# Substitutions in an antibody Fv against the zebrafish C2orf76 homolog

The starting design was an antibody Fv modelled against a largely helical face of the UPF0538 protein C2orf76 homolog from Danio rerio.

Target: MMCDRAVLTVRLVRSFEHRNFKPLVFKDVNLDQTVDEFISFVKQDISVRAGLPPPFRKFDYDTLKIIHQAHGAKTNELVMSLEDDEKLILREGCRLRACGVANETELAFFKMTDYIKFKADPHSEW

Starting design: VH: QVQLVQSGAEVKKPGASVKVSCKASGYSFTKFFIHWVRQAPGQGLEWMGYIYAGSDFGKYNEKFKGKATMTSDTSASTAYMELSSLRSDDTAVYYCARFGETRFYFAYWGQGTTVTVSS VL: DIVMTQSPSTLSASVGDRVTITCKASQSIDDELAWYQQKPGKAPKLLISDADKLESGVPSRFSGSGSGTEFTLTISSLQPDDFATYFCQQKYDAPLTFGQGTKLEIK

Binder residues are marked HC (heavy chain) or LC (light chain), and unmarked residues belong to the target. Numbering runs sequentially along each chain, without an antibody scheme.

The heavy chain covered the helical stretch from E37 to V48. HC F32, HC F33, HC F99 and HC F104 surrounded Q44, which also formed hydrogen bonds with the CDR-H1 backbone. On the light chain, LC Y92 rested against P54, while LC D31 and LC E32 formed salt bridges with K58 and R57, respectively.

Every structure and outcome here reflects a prediction model's view of the interface, not a laboratory measurement. Each variant was built from, and compared with, the best design so far, called the parent.

## Variant 1

HC F33Q + HC Y52F + LC Y92L came out behind in the prediction. HC Q33 held Q44 but lost F41 and D45, HC F52 lacked the hydroxyl that had bonded to target Q33, and LC L92 no longer reached P54. Reduced aromatic packing may explain the decline. The starting design remained the parent.

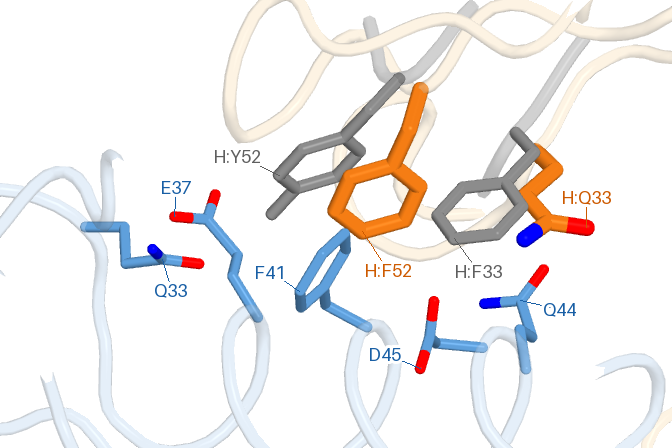
HC F33Q + HC Y52F near target Q33, F41 and Q44, with old side chains gray, new ones orange and target residues blue. Throughout, dashed lines are the polar contacts of just the one model drawn; some don't hold up in repeat predictions, and the text doesn't count them.

## Variant 2

HC K31L + HC F33P + LC K91R was far less likely to bind, by the model. No reliable pose emerged, so contacts could not be compared. Proline lacks an amide hydrogen and restricts the backbone, so it may have disrupted the bond between HC 33 and Q44, although its effect was not isolated.

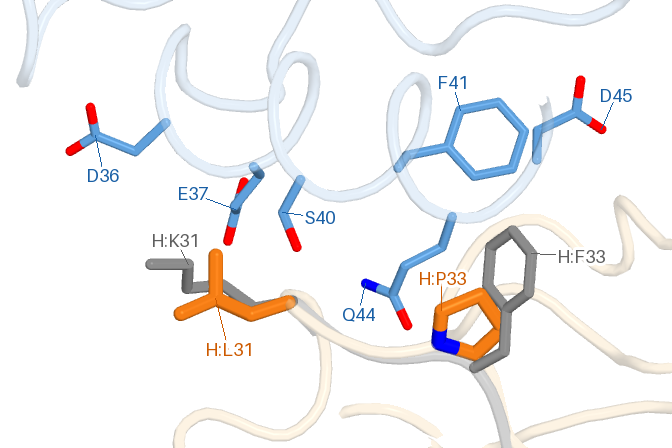
HC K31L + HC F33P, shown with target E37, S40, F41 and Q44.

## Variant 3

HC K31L + HC F33I + HC F57A slightly outperformed the parent in silico. HC L31 and HC I33 preserved the backbone hydrogen bonds, and isoleucine kept a nonpolar surface against F41. HC 57 remained marginal, while HC Y50 gained contacts with D45 and V48, perhaps contributing to the small advantage. All three substitutions were carried forward.

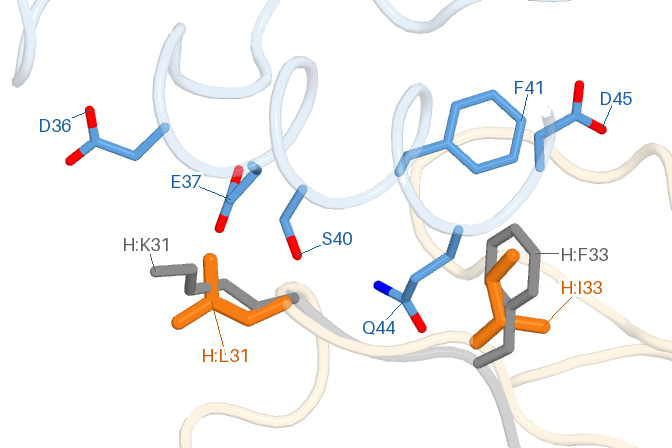
HC K31L + HC F33I beside target E37, S40, F41 and Q44.

## Variant 4

For HC Y52M + HC G54R + HC S55Y, the predicted effect was negative. Methionine retained F41 but lost tyrosine's hydrogen bonds to Q33 and the E37 backbone. HC R54 paired with E37 yet also approached the positive R95. These costs may have outweighed the new packing of HC Y55 against D28, V29 and F41.

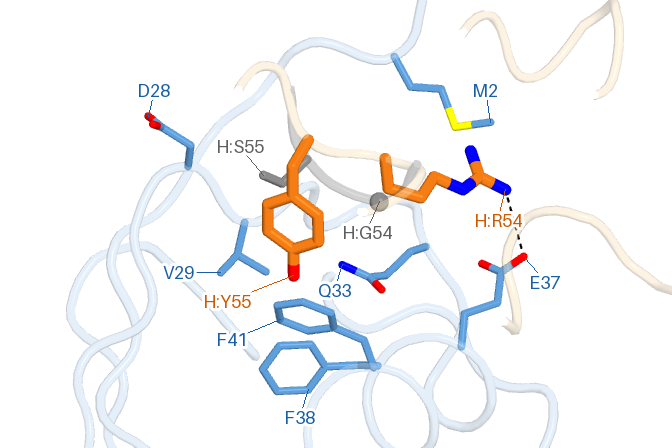
HC S55Y + HC G54R near target D28, V29, E37 and F41.

## Variant 5

HC L31H + HC F104K + LC D31Q was predicted to bind much more weakly. HC F104 had lain across K43, Q44 and S47, whereas lysine found no stable partner, possibly because K43 repelled it. LC Q31 gave up the salt bridge to K58. Either loss could have mattered, and a new hydrogen bond from HC H31 to D36 apparently did not compensate.

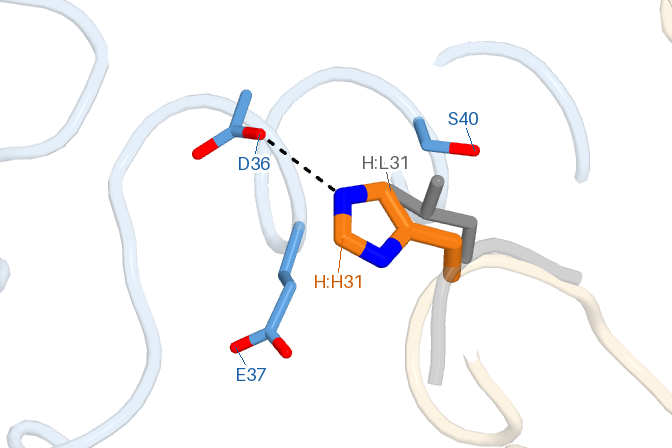
HC L31H beside target D36, E37 and S40.

## Variant 6

HC G54A + HC D56G + LC L96F underperformed in silico. HC A54 gained contacts with N30 and E37, and LC F96 met V48 as leucine had. However, removing HC D56 eliminated a salt bridge to R5, and HC Y50 lost D45 and V48. These losses were plausible causes, but could not be separated.

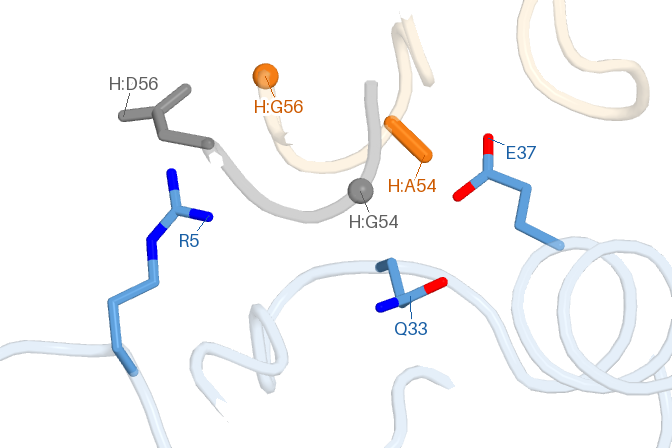
HC G54A + HC D56G near target R5, Q33 and E37.

## Variant 7

LC E32F + LC Y92D + LC A94L came out ahead in the prediction. In effect, an acid and an aromatic ring traded places. LC F32 exchanged its predecessor's salt bridges for packing against P54, R57 and K58, while LC D92 took over the pairing with R57. LC L94 met V48, where alanine had touched A50.

Arginine and lysine have long hydrocarbon stems beneath their charges, which may explain why this mixture suited the patch. The variant became the parent.

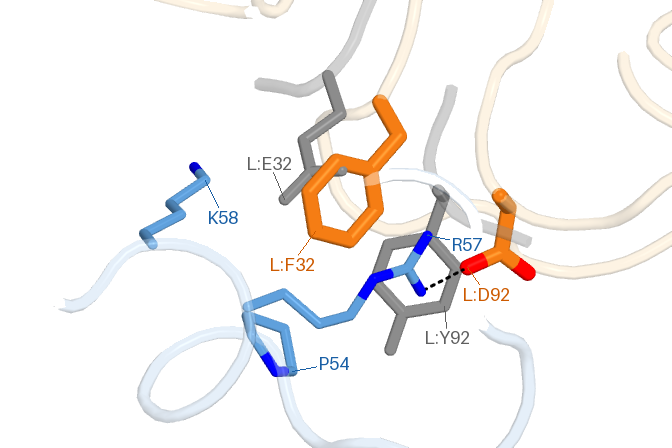
LC E32F + LC Y92D beside target P54, R57 and K58.

## Variant 8

HC D56Y + HC F104D + LC D92W left the prediction essentially unchanged. HC Y56 engaged R5 and D28, and LC W92 replaced a salt bridge with packing against P54 and R57. HC D104 bonded to S47 but lost K43 and Q44. Gains and losses may have cancelled, and the parent was kept.

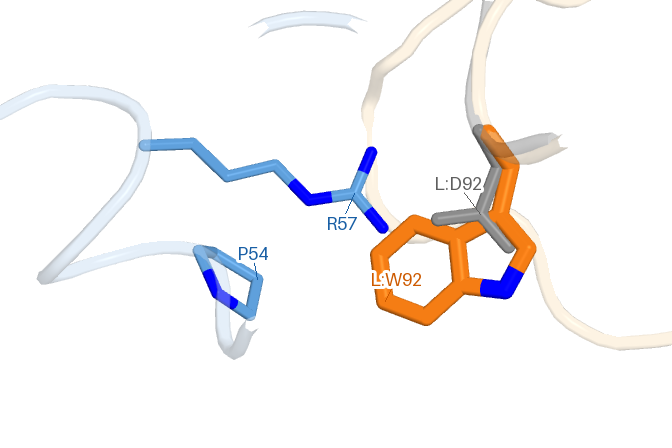
LC D92W beside target P54 and R57.

## Variant 9

HC G58T + HC F104L + LC D92L roughly tied with the parent in silico and was not retained. HC 58 still had no lasting contact, and HC L104 kept Q44 and S47. LC L92 preserved the backbone bond to R57, while neighboring LC D93 took up the salt bridge, possibly cushioning the change.

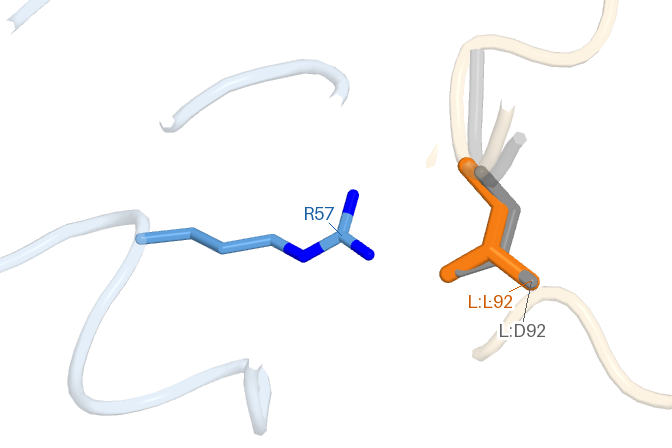
LC D92L beside target R57.

## Variant 10

The predicted effect of HC S55L + LC D30W + LC K91H was neutral. HC L55 traded hydrogen bonds with R5, N30 and Q33 for nonpolar contact with V29 and F41. LC W30 spread over L52, P53 and P54, while LC H91 lost the backbone bond to R57. Added packing seemed only to offset lost polar contacts, and the parent stood.

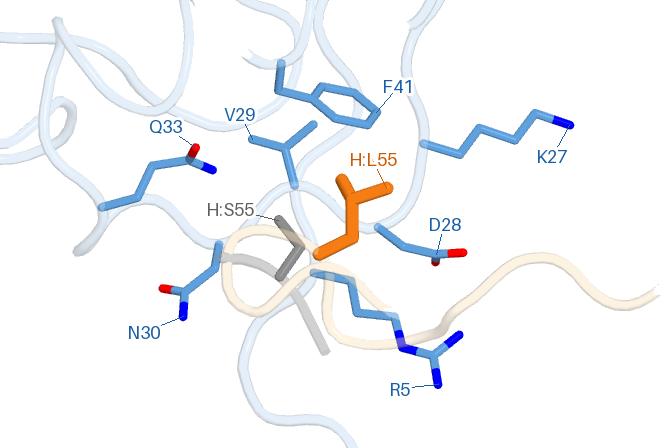
HC S55L among target R5, V29, N30, Q33 and F41.

## Variant 11

By the model, HC T30N + HC I33L + HC Y52L was about as likely to bind as the parent, which was kept. The first two substitutions reproduced the existing contacts. HC L52 lost tyrosine's hydrogen bonds but still met F41, suggesting that those bonds were dispensable here.

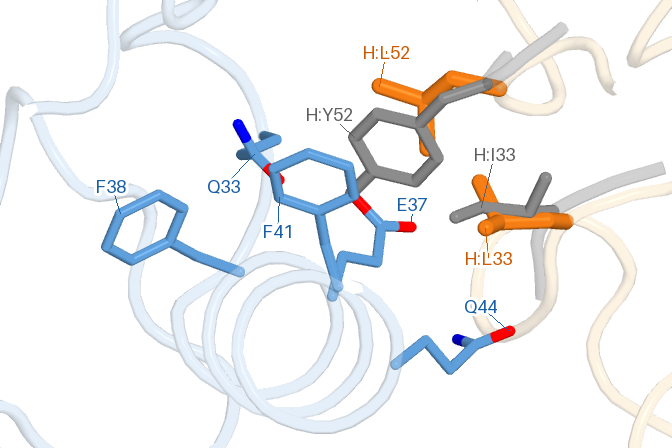
HC I33L + HC Y52L near target Q33, E37, F41 and Q44.

## Variant 12

HC L31R + LC D93V + LC L94F came out level in the prediction and was set aside. HC R31 added a salt bridge to D36 and kept the backbone bonds, while the light-chain replacements still met A50 and V48. Pairing charges requires shedding water, which may explain why the new bridge brought no evident gain.

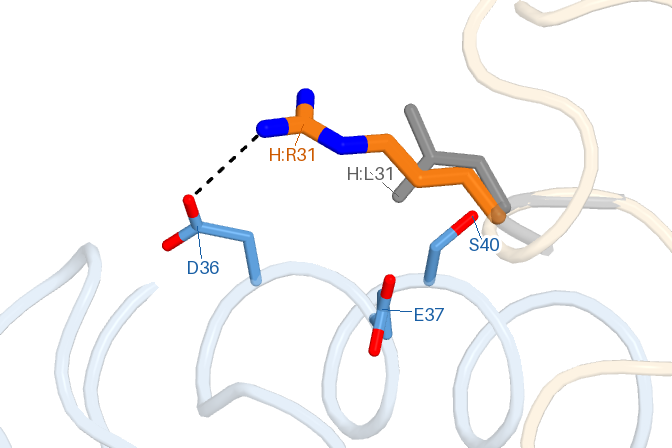
HC L31R beside target D36, E37 and S40.

## Variant 13

HC Y52W + HC F104L + LC F32Q was predicted to bind about as tightly as the parent and did not replace it. Tryptophan exchanged hydrogen bonds for broad contact with V29, Q33, F38 and F41. This may have balanced the loss of K43 at HC 104 and the withdrawal of LC Q32, which only grazed the basic patch.

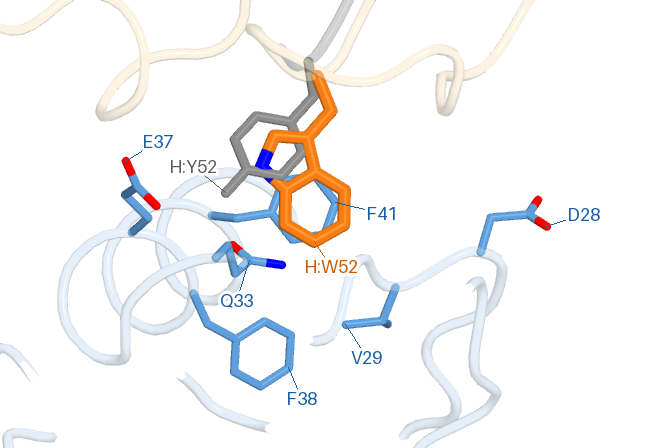
HC Y52W among target V29, Q33, F38 and F41.

## Variant 14

HC G54T + HC S55Q + LC D93V made little difference in silico. HC T54 added contacts with Q33 and E37, HC Q55 exchanged a bond to Q33 for packing against V29, and LC V93 stayed on A50. The contacts appeared mostly redistributed, and the parent was unchanged.

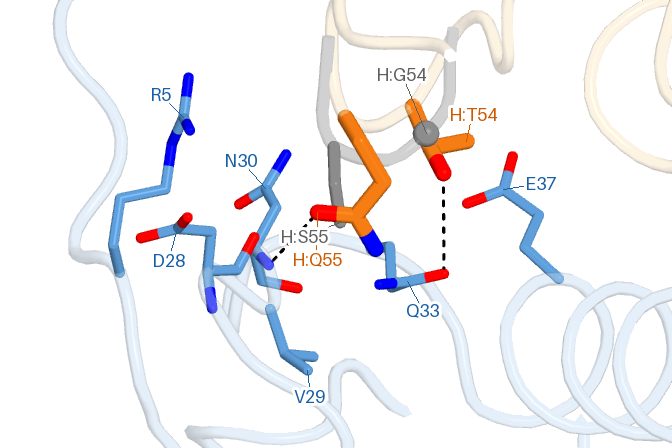
HC S55Q + HC G54T near target R5, V29, N30, Q33 and E37.

## Variant 15

With HC T30R + HC K59H + LC D30M, the design was less likely to bind, by the model. Despite its complementary charge, HC R30 merely rested against E37, losing threonine's hydrogen bond. HC H59 lost the salt bridge to D45, while LC M30 stayed on P54. The missing polar contacts with these acids probably contributed.

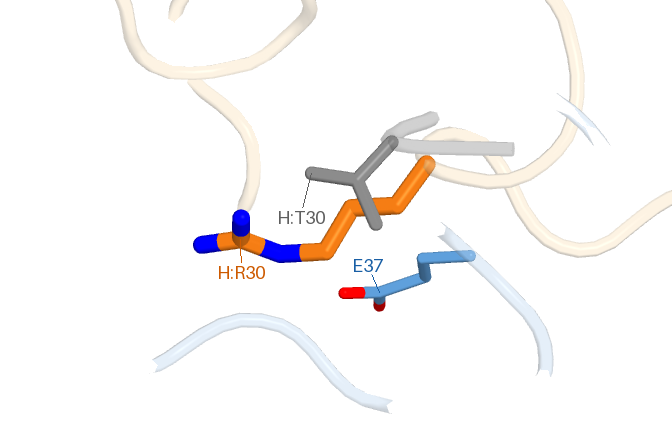
HC T30R beside target E37.

## Variant 16

HC Y52F + HC A57V + HC F104Y came out slightly ahead in the prediction and became the parent. HC F52 lay against E37 and F41 without its former hydrogen bonds, and HC Y50 also reached F41. HC V57 only brushed R5 and D28, and HC Y104 kept the same partners. Better coverage of F41 may have helped, but the contacts gave no clear explanation.

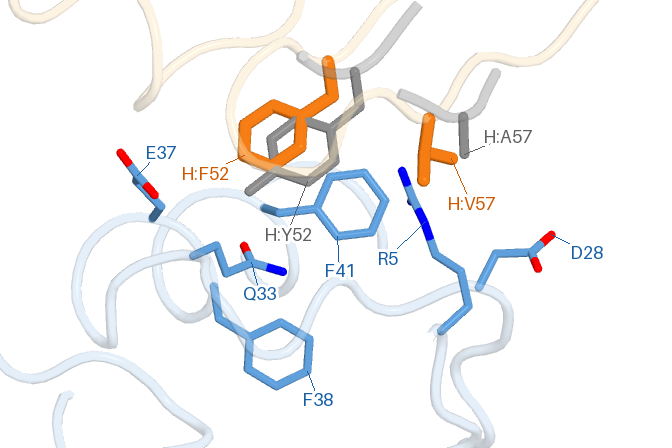
HC Y52F + HC A57V near target R5, D28, E37 and F41.

## Variant 17

HC L31T + LC K91H + LC D92I had no appreciable predicted effect and was not adopted. HC T31 lost side-chain packing but kept the backbone bonds to S40 and Q44. LC H91 held V48 but released R57. LC I92 retained its backbone bond, and LC D93 again supplied the R57 salt bridge, perhaps compensating.

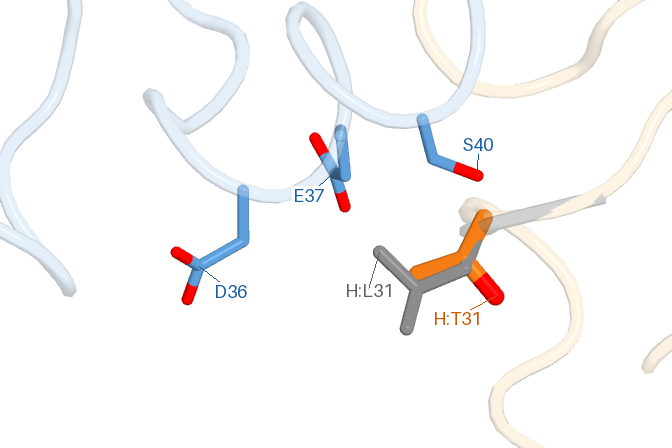
HC L31T beside target D36, E37 and S40.

## The final design and the target's preferences

Variant 16 was the best overall. It combined its own substitutions with those of variants 3 and 7, had a confidently modelled interface, and came out far ahead of the starting design in the prediction.

Final design: VH: QVQLVQSGAEVKKPGASVKVSCKASGYSFTLFIIHWVRQAPGQGLEWMGYIFAGSDVGKYNEKFKGKATMTSDTSASTAYMELSSLRSDDTAVYYCARFGETRYYFAYWGQGTTVTVSS VL: DIVMTQSPSTLSASVGDRVTITCKASQSIDDFLAWYQQKPGKAPKLLISDADKLESGVPSRFSGSGSGTEFTLTISSLQPDDFATYFCQQKDDLPLTFGQGTKLEIK

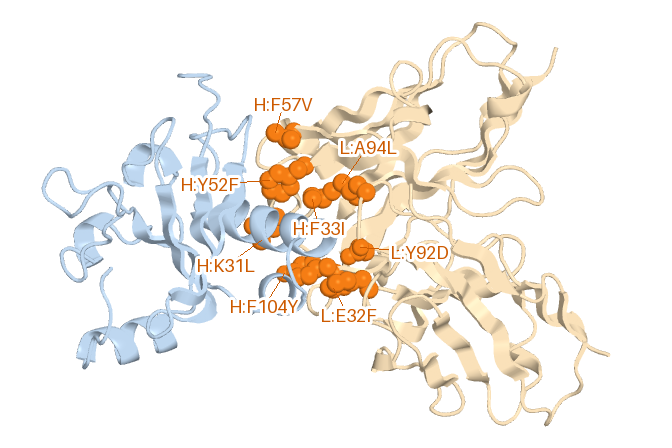
The final complex, with the target pale blue, the binder pale orange and side chains that differ from the start as orange spheres.

Because substitutions came in groups, preferences at single positions remained inferences. At the central helix, the predictions favored backbone hydrogen bonds from HC 31 to S40 and Q44 and from HC 33 to Q44, with hydrophobic side chains at HC 33 and HC 52 against F41. HC 31 accepted varied side chains. Aromatic rings at HC 32, HC 99 and HC 104 surrounded Q44, although HC 104 also tolerated leucine or aspartate.

On the light chain, the predictions favored mixed chemistry: a ring at LC 32 over P54, R57 and K58, a hydrophobic residue at LC 94 against V48, and acids at LC 31 for K58 and at LC 92 or LC 93 for R57.

They disfavored combinations that placed proline or glutamine at HC 33, put positive charge at HC 54 or HC 104, or removed the polar contacts of HC T30, HC D56, HC K59 or LC D31 without replacing them.